The target was a PEGA domain-containing protein from unclassified Candidatus Rokubacteria.

Target sequence: MAGYLRVVLRDAAGLDVPGGRILLDGDDHGATPDTIEATLGDHRLAVTCLDRTVEPESRHVYVVACRPENAPVKRFTAA

Starting nanobody, numbered sequentially along the chain: QVQLQESGGGLVQAGGSLRLSCAASEHIFSNSSLGWFRQAPGKEREFVAAISRSGRTTYYADSVKGRFTISRDNAKRTQYLQMSSLKPEDTAVYYCAASLYTGVSKSEKLYNYWGQGTQVTVSS

Predicted starting complex, target first:
């Protein structure tokens, strides 16, 4: 069974920010928001956005098996 | 005008060391994560190393891990690739790159600015 992460990029007011890219172990996994598949175990998750600082710089995540609709949500904030 | 400029390439014997430098304009350097890529003749350009804007996050290609070290000196607006234990397989043109995406990426398509490249040749 595969693991999944739901990745979102918001501003300080909580609104979705366009233009976010999902980085899993440095690899581009597409645009935020999205639910991405990940291998089980340890990963480094980040979101990057052109010309915007994103916090945190990255998250260490431990991926466990789940269905895509049950993916844990990982939130990043654009400044 | 040149926004990124590599230096430090050359001919070195296997087992030797080189340090590559890449100077960048201030606005590129201070707003960017930075990387090194390389291209051997007849091969696609491949990722070598990258470092975040903060310097806290680094990635290395498996083929260079433990032998190469990326660093950045924000005061000098220069990034470095220290290469040790060089092998003939490391022979390539090495490119400095900068990304306006501040997160660290191994994907060359997220890099906006590229140097002209510096040749590294490792003889056996």
């Amino acid at each position: 069974m595969a693991g999944y992460l739901r990745v979102v990029l918001r501003d300080a007011a909580g609104l979705d920010v366009p233009g976010g890219r999902i980085l899993l172990d440095g690899d581009d996994h597409g645009a935020t928001p999205d639910t991405i598949e990940a291998t089980l175990g340890d990963h480094r998750l980040a979101v990057t956005c052109l010309d915007r600082t994103v916090e945190p710089e990255s998250r260490h995540v431990y991926v466990v098996a789940c269905r895509p609709e049950n993916a844990p949500v990982k939130r990043f904030t654009a400044a | 005008q040149v926004q990124l400029q590599e230096s430090g390439g050359g001919l070195v014997q296997a087992g030797g060391s080189l340090r590559l430098s890449c100077a960048a304009s201030e606005h590129i350097f201070s707003n960017s994560s930075l990387g090194w890529f390389r291209q051997a003749p007849g091969k696609e350009r491949e990722f070598v190393a990258a470092i975040s804007r903060s310097g806290r996050t680094t990635y290395y290609a498996d083929s260079v891990k433990g032998r190469f070290t990326i660093s950045r000196d924000n005061a000098k607006r220069t990034q470095y690739l220290q290469m040790s234990s060089l092998k003939p397989e490391d022979t390539a043109v090495y490119y400095c790159a900068a990304s306006l995406y501040t997160g660290v990426s191994k994907s060359e398509k997220l890099y906006n600015y590229w140097g002209q490249g510096t040749q590294v040749t490792v003889s056996s």

All structures and outcomes described here were computed, and none has been tested experimentally.

## Trial 1: S54I and S107G

The S54I/S107G variant's predicted affinity was lower than that of the starting design, which remained the baseline. In the binder, Ser54 of CDR2 had hydrogen-bonded to target Glu57, while Ser107 of CDR3 had only grazed target Gly26 and Asp28. The variant could not be placed reliably. Removing a hydroxyl beside a carboxylate may have been costly, as may loosening CDR3 with glycine.

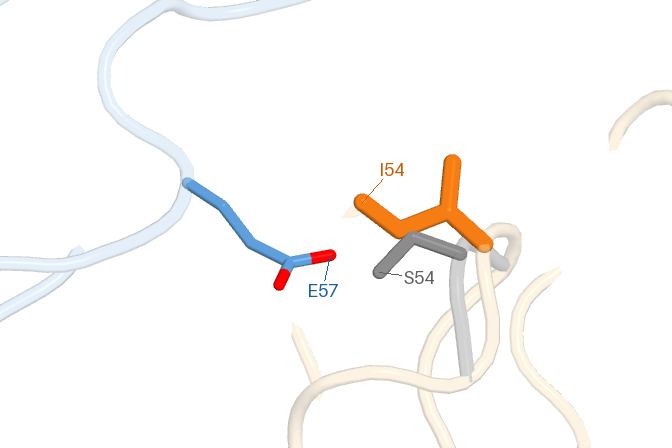
S54I near target Glu57, with the old side chain gray, the new one orange and the target blue. Each close-up shows one of several predicted models, with close polar atoms joined by dashes; the discussion ignores those that don't recur across predictions.

## Trial 2: L110M

Relative to the baseline, L110M seemed to leave modelled complex formation about the same, and it was not kept. Leu110 in the binder's CDR3 had rested against target Asp28. The longer methionine also reached target Arg21, but the added contact brought no evident benefit.

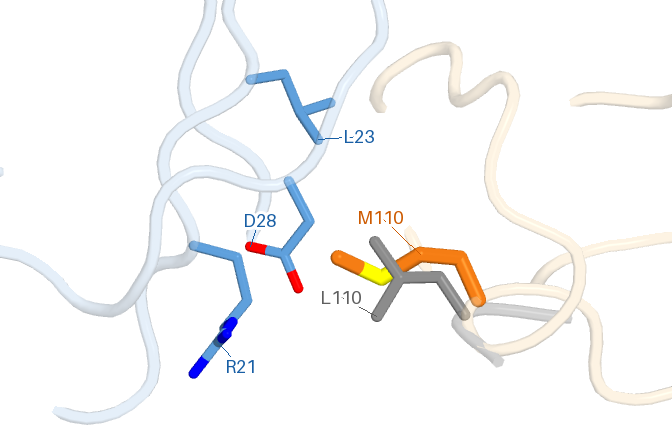
L110M beside target Arg21, Leu23 and Asp28.

## Trial 3: N31R

By the model's reckoning, the N31R variant was a stronger binder, and it became the baseline. Asn31 in the binder's CDR1 had lacked a steady partner, whereas arginine formed a salt bridge with target Asp51. Its length and positive charge probably brought this acidic loop residue into use. Elsewhere, binder Lys109 gained contact with target Asp28.

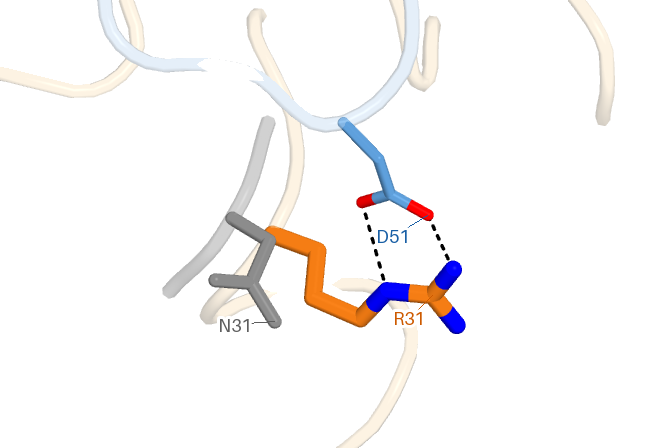
N31R beside target Asp51.

## Trial 4: Y101I and S107G

In silico, Y101I with S107G sharply lowered affinity, and the pair was discarded. Binder Tyr101 had lain against target Arg21, Thr48, Cys49 and Leu50. No dependable arrangement emerged for the variant. A branched isoleucine may have been unable to cover the surface spanned by the flat ring, although the glycine could also have contributed.

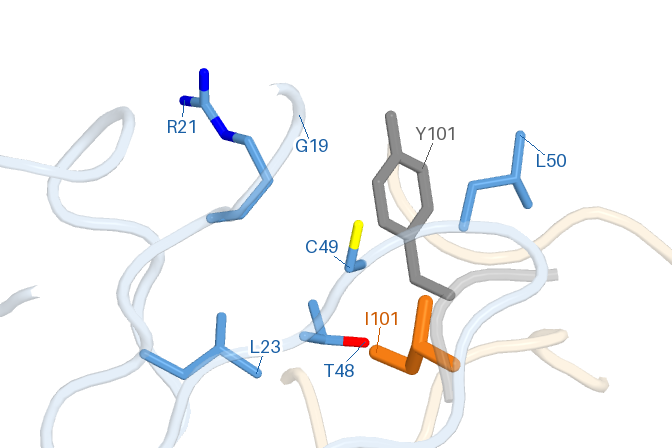
Y101I among target Arg21, Thr48, Cys49 and Leu50.

## Trial 5: S105Y and K106Y

Versus the baseline, the S105Y/K106Y variant was predicted to bind far worse. Binder Ser105 had touched target Leu23 and hydrogen-bonded to the backbone of target Gly26, while binder Lys106 had bonded to the target backbone at Asp25 and Gly26. The variant's placement was uncertain, but two bulky rings plausibly prevented so close an approach to the main chain.

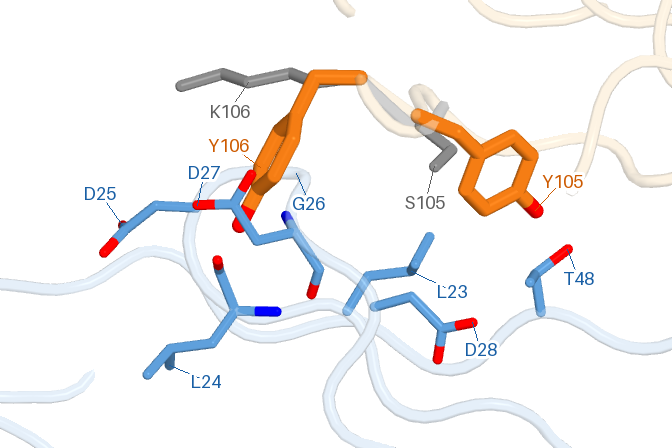
S105Y and K106Y laid onto the earlier design's pose, near target Leu23, Asp25, Gly26 and Asp28.

## Trial 6: S52K and Y59W

With S52K and Y59W, computed affinity fell far below the baseline's. Binder Ser52 had hydrogen-bonded to target Glu57. Binder Tyr59 had covered target Asp25 and Gly26, bonding to the latter's backbone. Although lysine could in principle pair with glutamate, no convincing complex formed, and either larger side chain may have crowded the site.

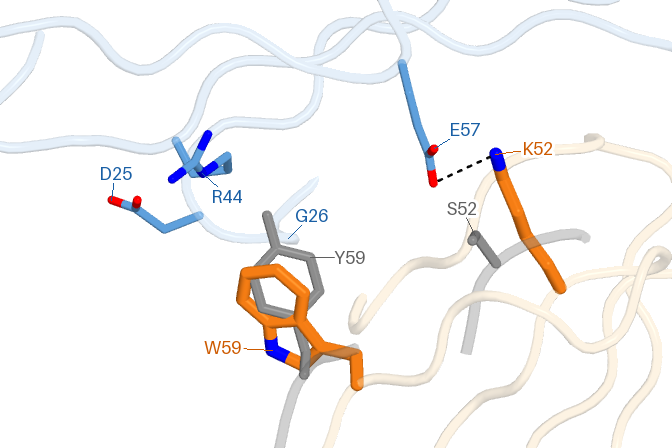
S52K and Y59W with target Asp25, Gly26, Arg44 and Glu57.

## Trial 7: R31Y and R56Y

Together, R31Y and R56Y seemed to strongly disfavor complex formation in the model. Binder Arg31 and Arg56 had made salt bridges with target Asp51 and Glu57, respectively. The variant found no reliable position, so its contacts were unknown. Neutral tyrosines could not have preserved either charge pair, which was a likely reason for the decline.

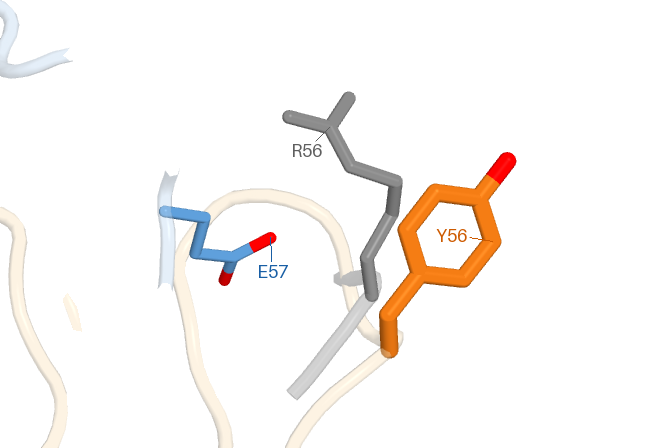
R56Y beside target Glu57.

## Trial 8: S105L and L110V

The model judged the S105L/L110V variant a much weaker binder than the baseline and gave it no trustworthy orientation. Binder Leu110 had only brushed target Leu23 and Asp28, whereas binder Ser105 had hydrogen-bonded to target Gly26. As in trial 5, losing the small polar serine was a plausible cause, but neither trial isolated it.

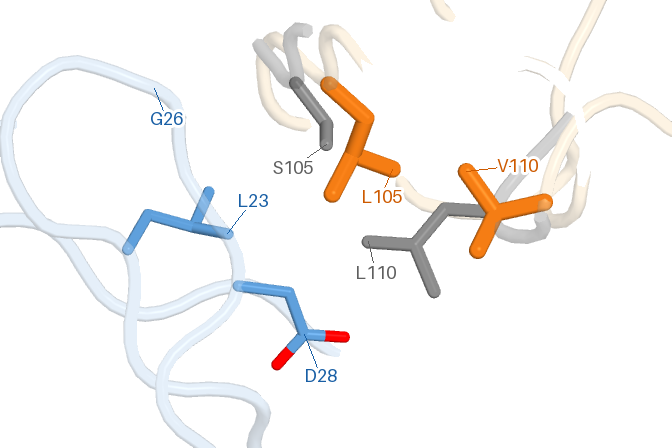
S105L and L110V near target Leu23, Gly26 and Asp28.

## Trial 9: T102D and S107T

T102D with S107T lowered the expected affinity, and the baseline stood. Binder Asp102 retained the backbone hydrogen bond to target Thr48 but lost the bond that threonine had made to the backbone of target Arg52. Binder Thr107, like the serine before it, only skimmed the target. Introducing a carboxylate without a new partner may have carried a desolvation cost.

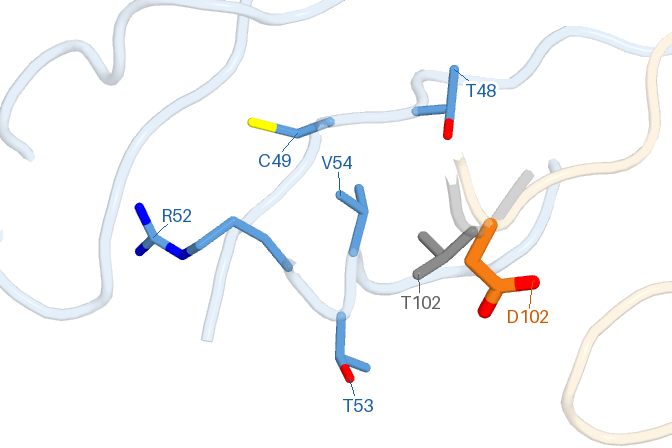
T102D near target Thr48, Arg52 and Val54.

## Trial 10: Y101W

Against the baseline, Y101W was modelled to bind far worse. Binder Trp101 met the same target residues as tyrosine had, namely Arg21, Thr48, Cys49 and Leu50, so the contacts did not explain the loss. This single mutation suggested that the site preferred tyrosine's particular shape or hydroxyl, consistent with trial 4.

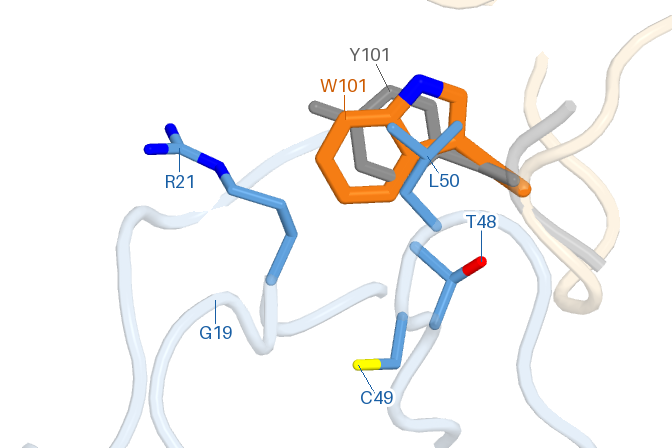
Y101W among target Arg21, Thr48, Cys49 and Leu50.

## Trial 11: T102D and V104A

The T102D/V104A variant's predicted affinity was far higher than the baseline's, and both mutations were carried forward. Binder Asp102 again kept its backbone bond to target Thr48 and lost the bond to target Arg52, but now gained hydrogen bonds to Thr48 and to the backbone of target Val54. Binder Ser107 also gained a bond to the backbone of target Asp28.

Like valine, binder Ala104 scarcely touched target Leu23 and Gly26. The contrast with trial 9 suggested that the smaller residue let CDR3 settle where the aspartate could find partners, although V104A was never tested alone.

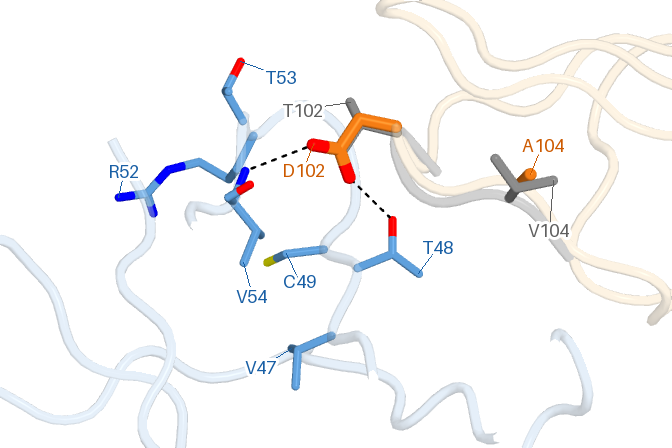
T102D and V104A with target Thr48, Arg52 and Val54.

## Trial 12: S107T and N112Q

Relative to the new baseline, S107T with N112Q was predicted to favor complex formation, and both were kept. Binder Thr107 preserved the hydrogen bond to target Asp28 and added packing against it, perhaps through its extra methyl group. Binder residue 112 remained at the fringe of target Leu50. Binder Tyr59 gained contact with target Arg44, while binder Lys109 lost its packing against Asp28. The two mutations' contributions could not be separated.

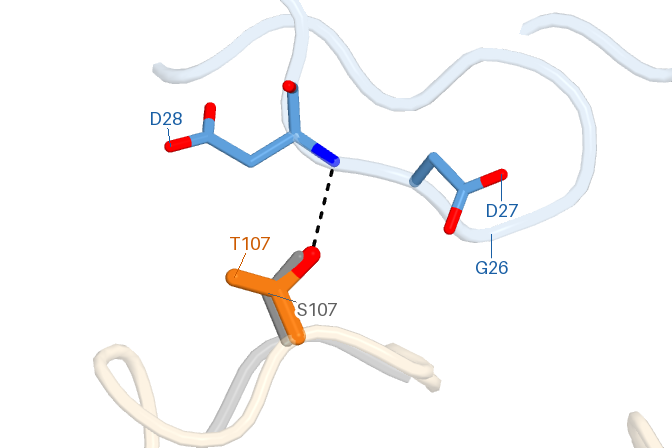
S107T beside target Gly26, Asp27 and Asp28.

## Trial 13: G103A and K109S

By the model's estimate, the G103A/K109S variant was a stronger binder, and it became the baseline. Binder Ala103 kept glycine's backbone hydrogen bond to target Thr48 and also nestled against that residue. Binder Lys109 had formed a salt bridge with target Asp28 but lay near the like charge of target Arg21; serine made no lasting contact. Closer packing, relief of repulsion or both may have outweighed the lost bridge.

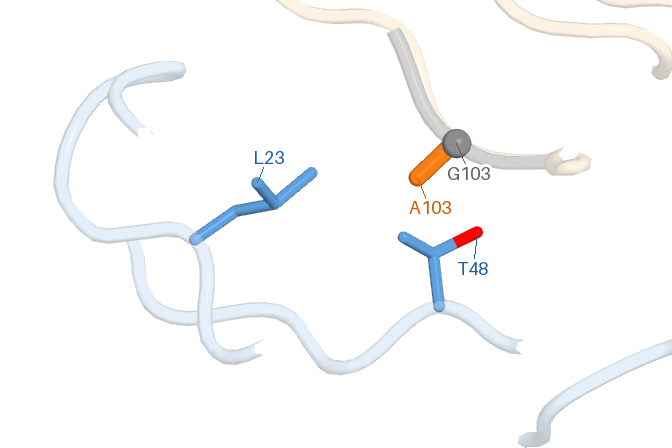
G103A near target Leu23 and Thr48.

## Trial 14: R31M and S52P

In silico, R31M with S52P greatly reduced affinity. The binder's salt bridge from Arg31 to target Asp51 and its hydrogen bond from Ser52 to target Glu57 both gave way to glancing contacts. Each carboxylate thus lost a polar partner, and new packing of binder Leu110 against target Asp28 apparently did not compensate.

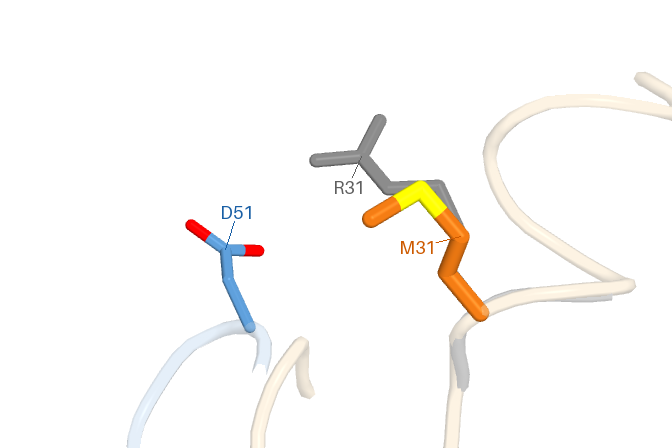
R31M beside target Asp51.

## Trial 15: S52F and Y101D

Versus the baseline, the S52F/Y101D variant was expected to bind far worse, and its position on the target was unresolved. Phenylalanine lacked the hydroxyl that binder Ser52 had offered target Glu57. Aspartate put a small charged group where binder Tyr101 had spanned target Arg21 and Thr48 through Leu50. Either loss could have been responsible.

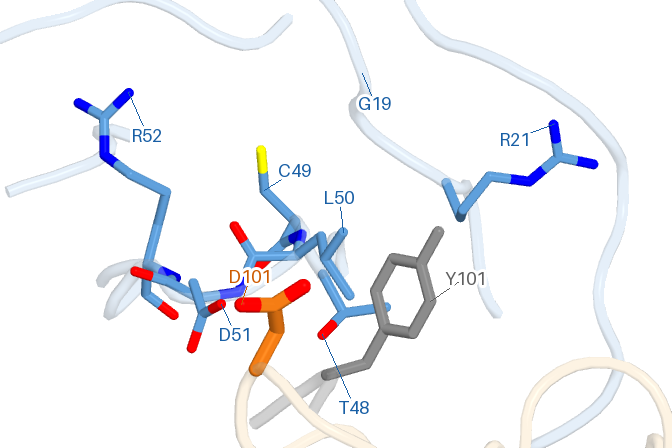
Y101D laid onto the earlier design's pose, near target Arg21, Thr48, Leu50 and Asp51.

## Trial 16: Y59P and A104G

The computed affinity of the Y59P/A104G variant was far lower than the baseline's. Binder Tyr59 had leaned on target Asp25, Gly26 and Arg44, none of which proline engaged, and binder Gly104 only grazed target Leu23. The binder also lost Thr57's backbone hydrogen bond to target Glu57 and Ala103's packing against target Thr48. Since proline restricts a backbone and glycine frees it, either may have disturbed its neighbors.

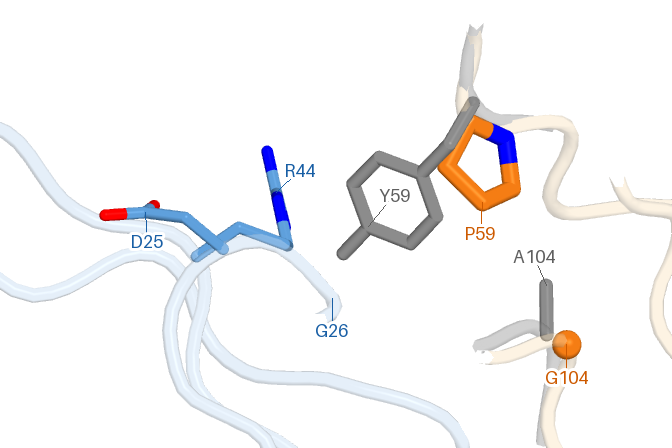
Y59P and A104G with target Asp25, Gly26 and Arg44.

## The resulting design

The best design came from trial 13 and was predicted to bind far better than the starting nanobody. It carried N31R, T102D, G103A, V104A, S107T, K109S and N112Q.

Final sequence: QVQLQESGGGLVQAGGSLRLSCAASEHIFSRSSLGWFRQAPGKEREFVAAISRSGRTTYYADSVKGRFTISRDNAKRTQYLQMSSLKPEDTAVYYCAASLYDAASKTESLYQYWGQGTQVTVSS

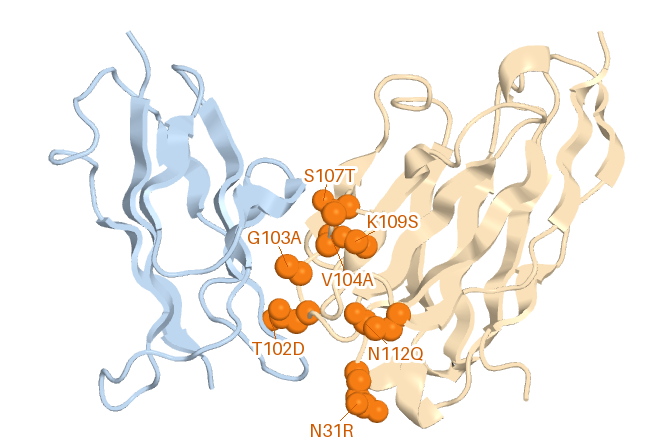
The final complex, with the target pale blue, the binder pale orange and the side chains that differ from the start as orange spheres.

## What the predictions favored

The predictions favored a binder that supplied the target's acidic loop residues with positive charges and hydroxyl groups. Binder Arg31 paired with target Asp51, while binder Ser52, Ser54, Arg56 and Thr57 gathered around target Glu57. The binder's tyrosines provided broad packing: Tyr101 against target Arg21 and Thr48 through Leu50, and Tyr59 against target Asp25, Gly26 and Arg44.

Elsewhere in the binder's CDR3, the preference was for compact residues and hydrogen bonds involving the main chain. Asp102 was favored in the company of Ala104, with Ala103 against target Thr48. Binder Ser105, Lys106 and Thr107 held the target backbone at Asp25, Gly26 and Asp28, and a neutral residue at binder position 109 avoided the charge of target Arg21.

The clearest single change to avoid was tryptophan at binder position 101. Paired mutations also argued against isoleucine or aspartate there, bulk at 52 or 105, glycine at 107, replacing Tyr59, and stripping target Asp51 or Glu57 of their polar partners.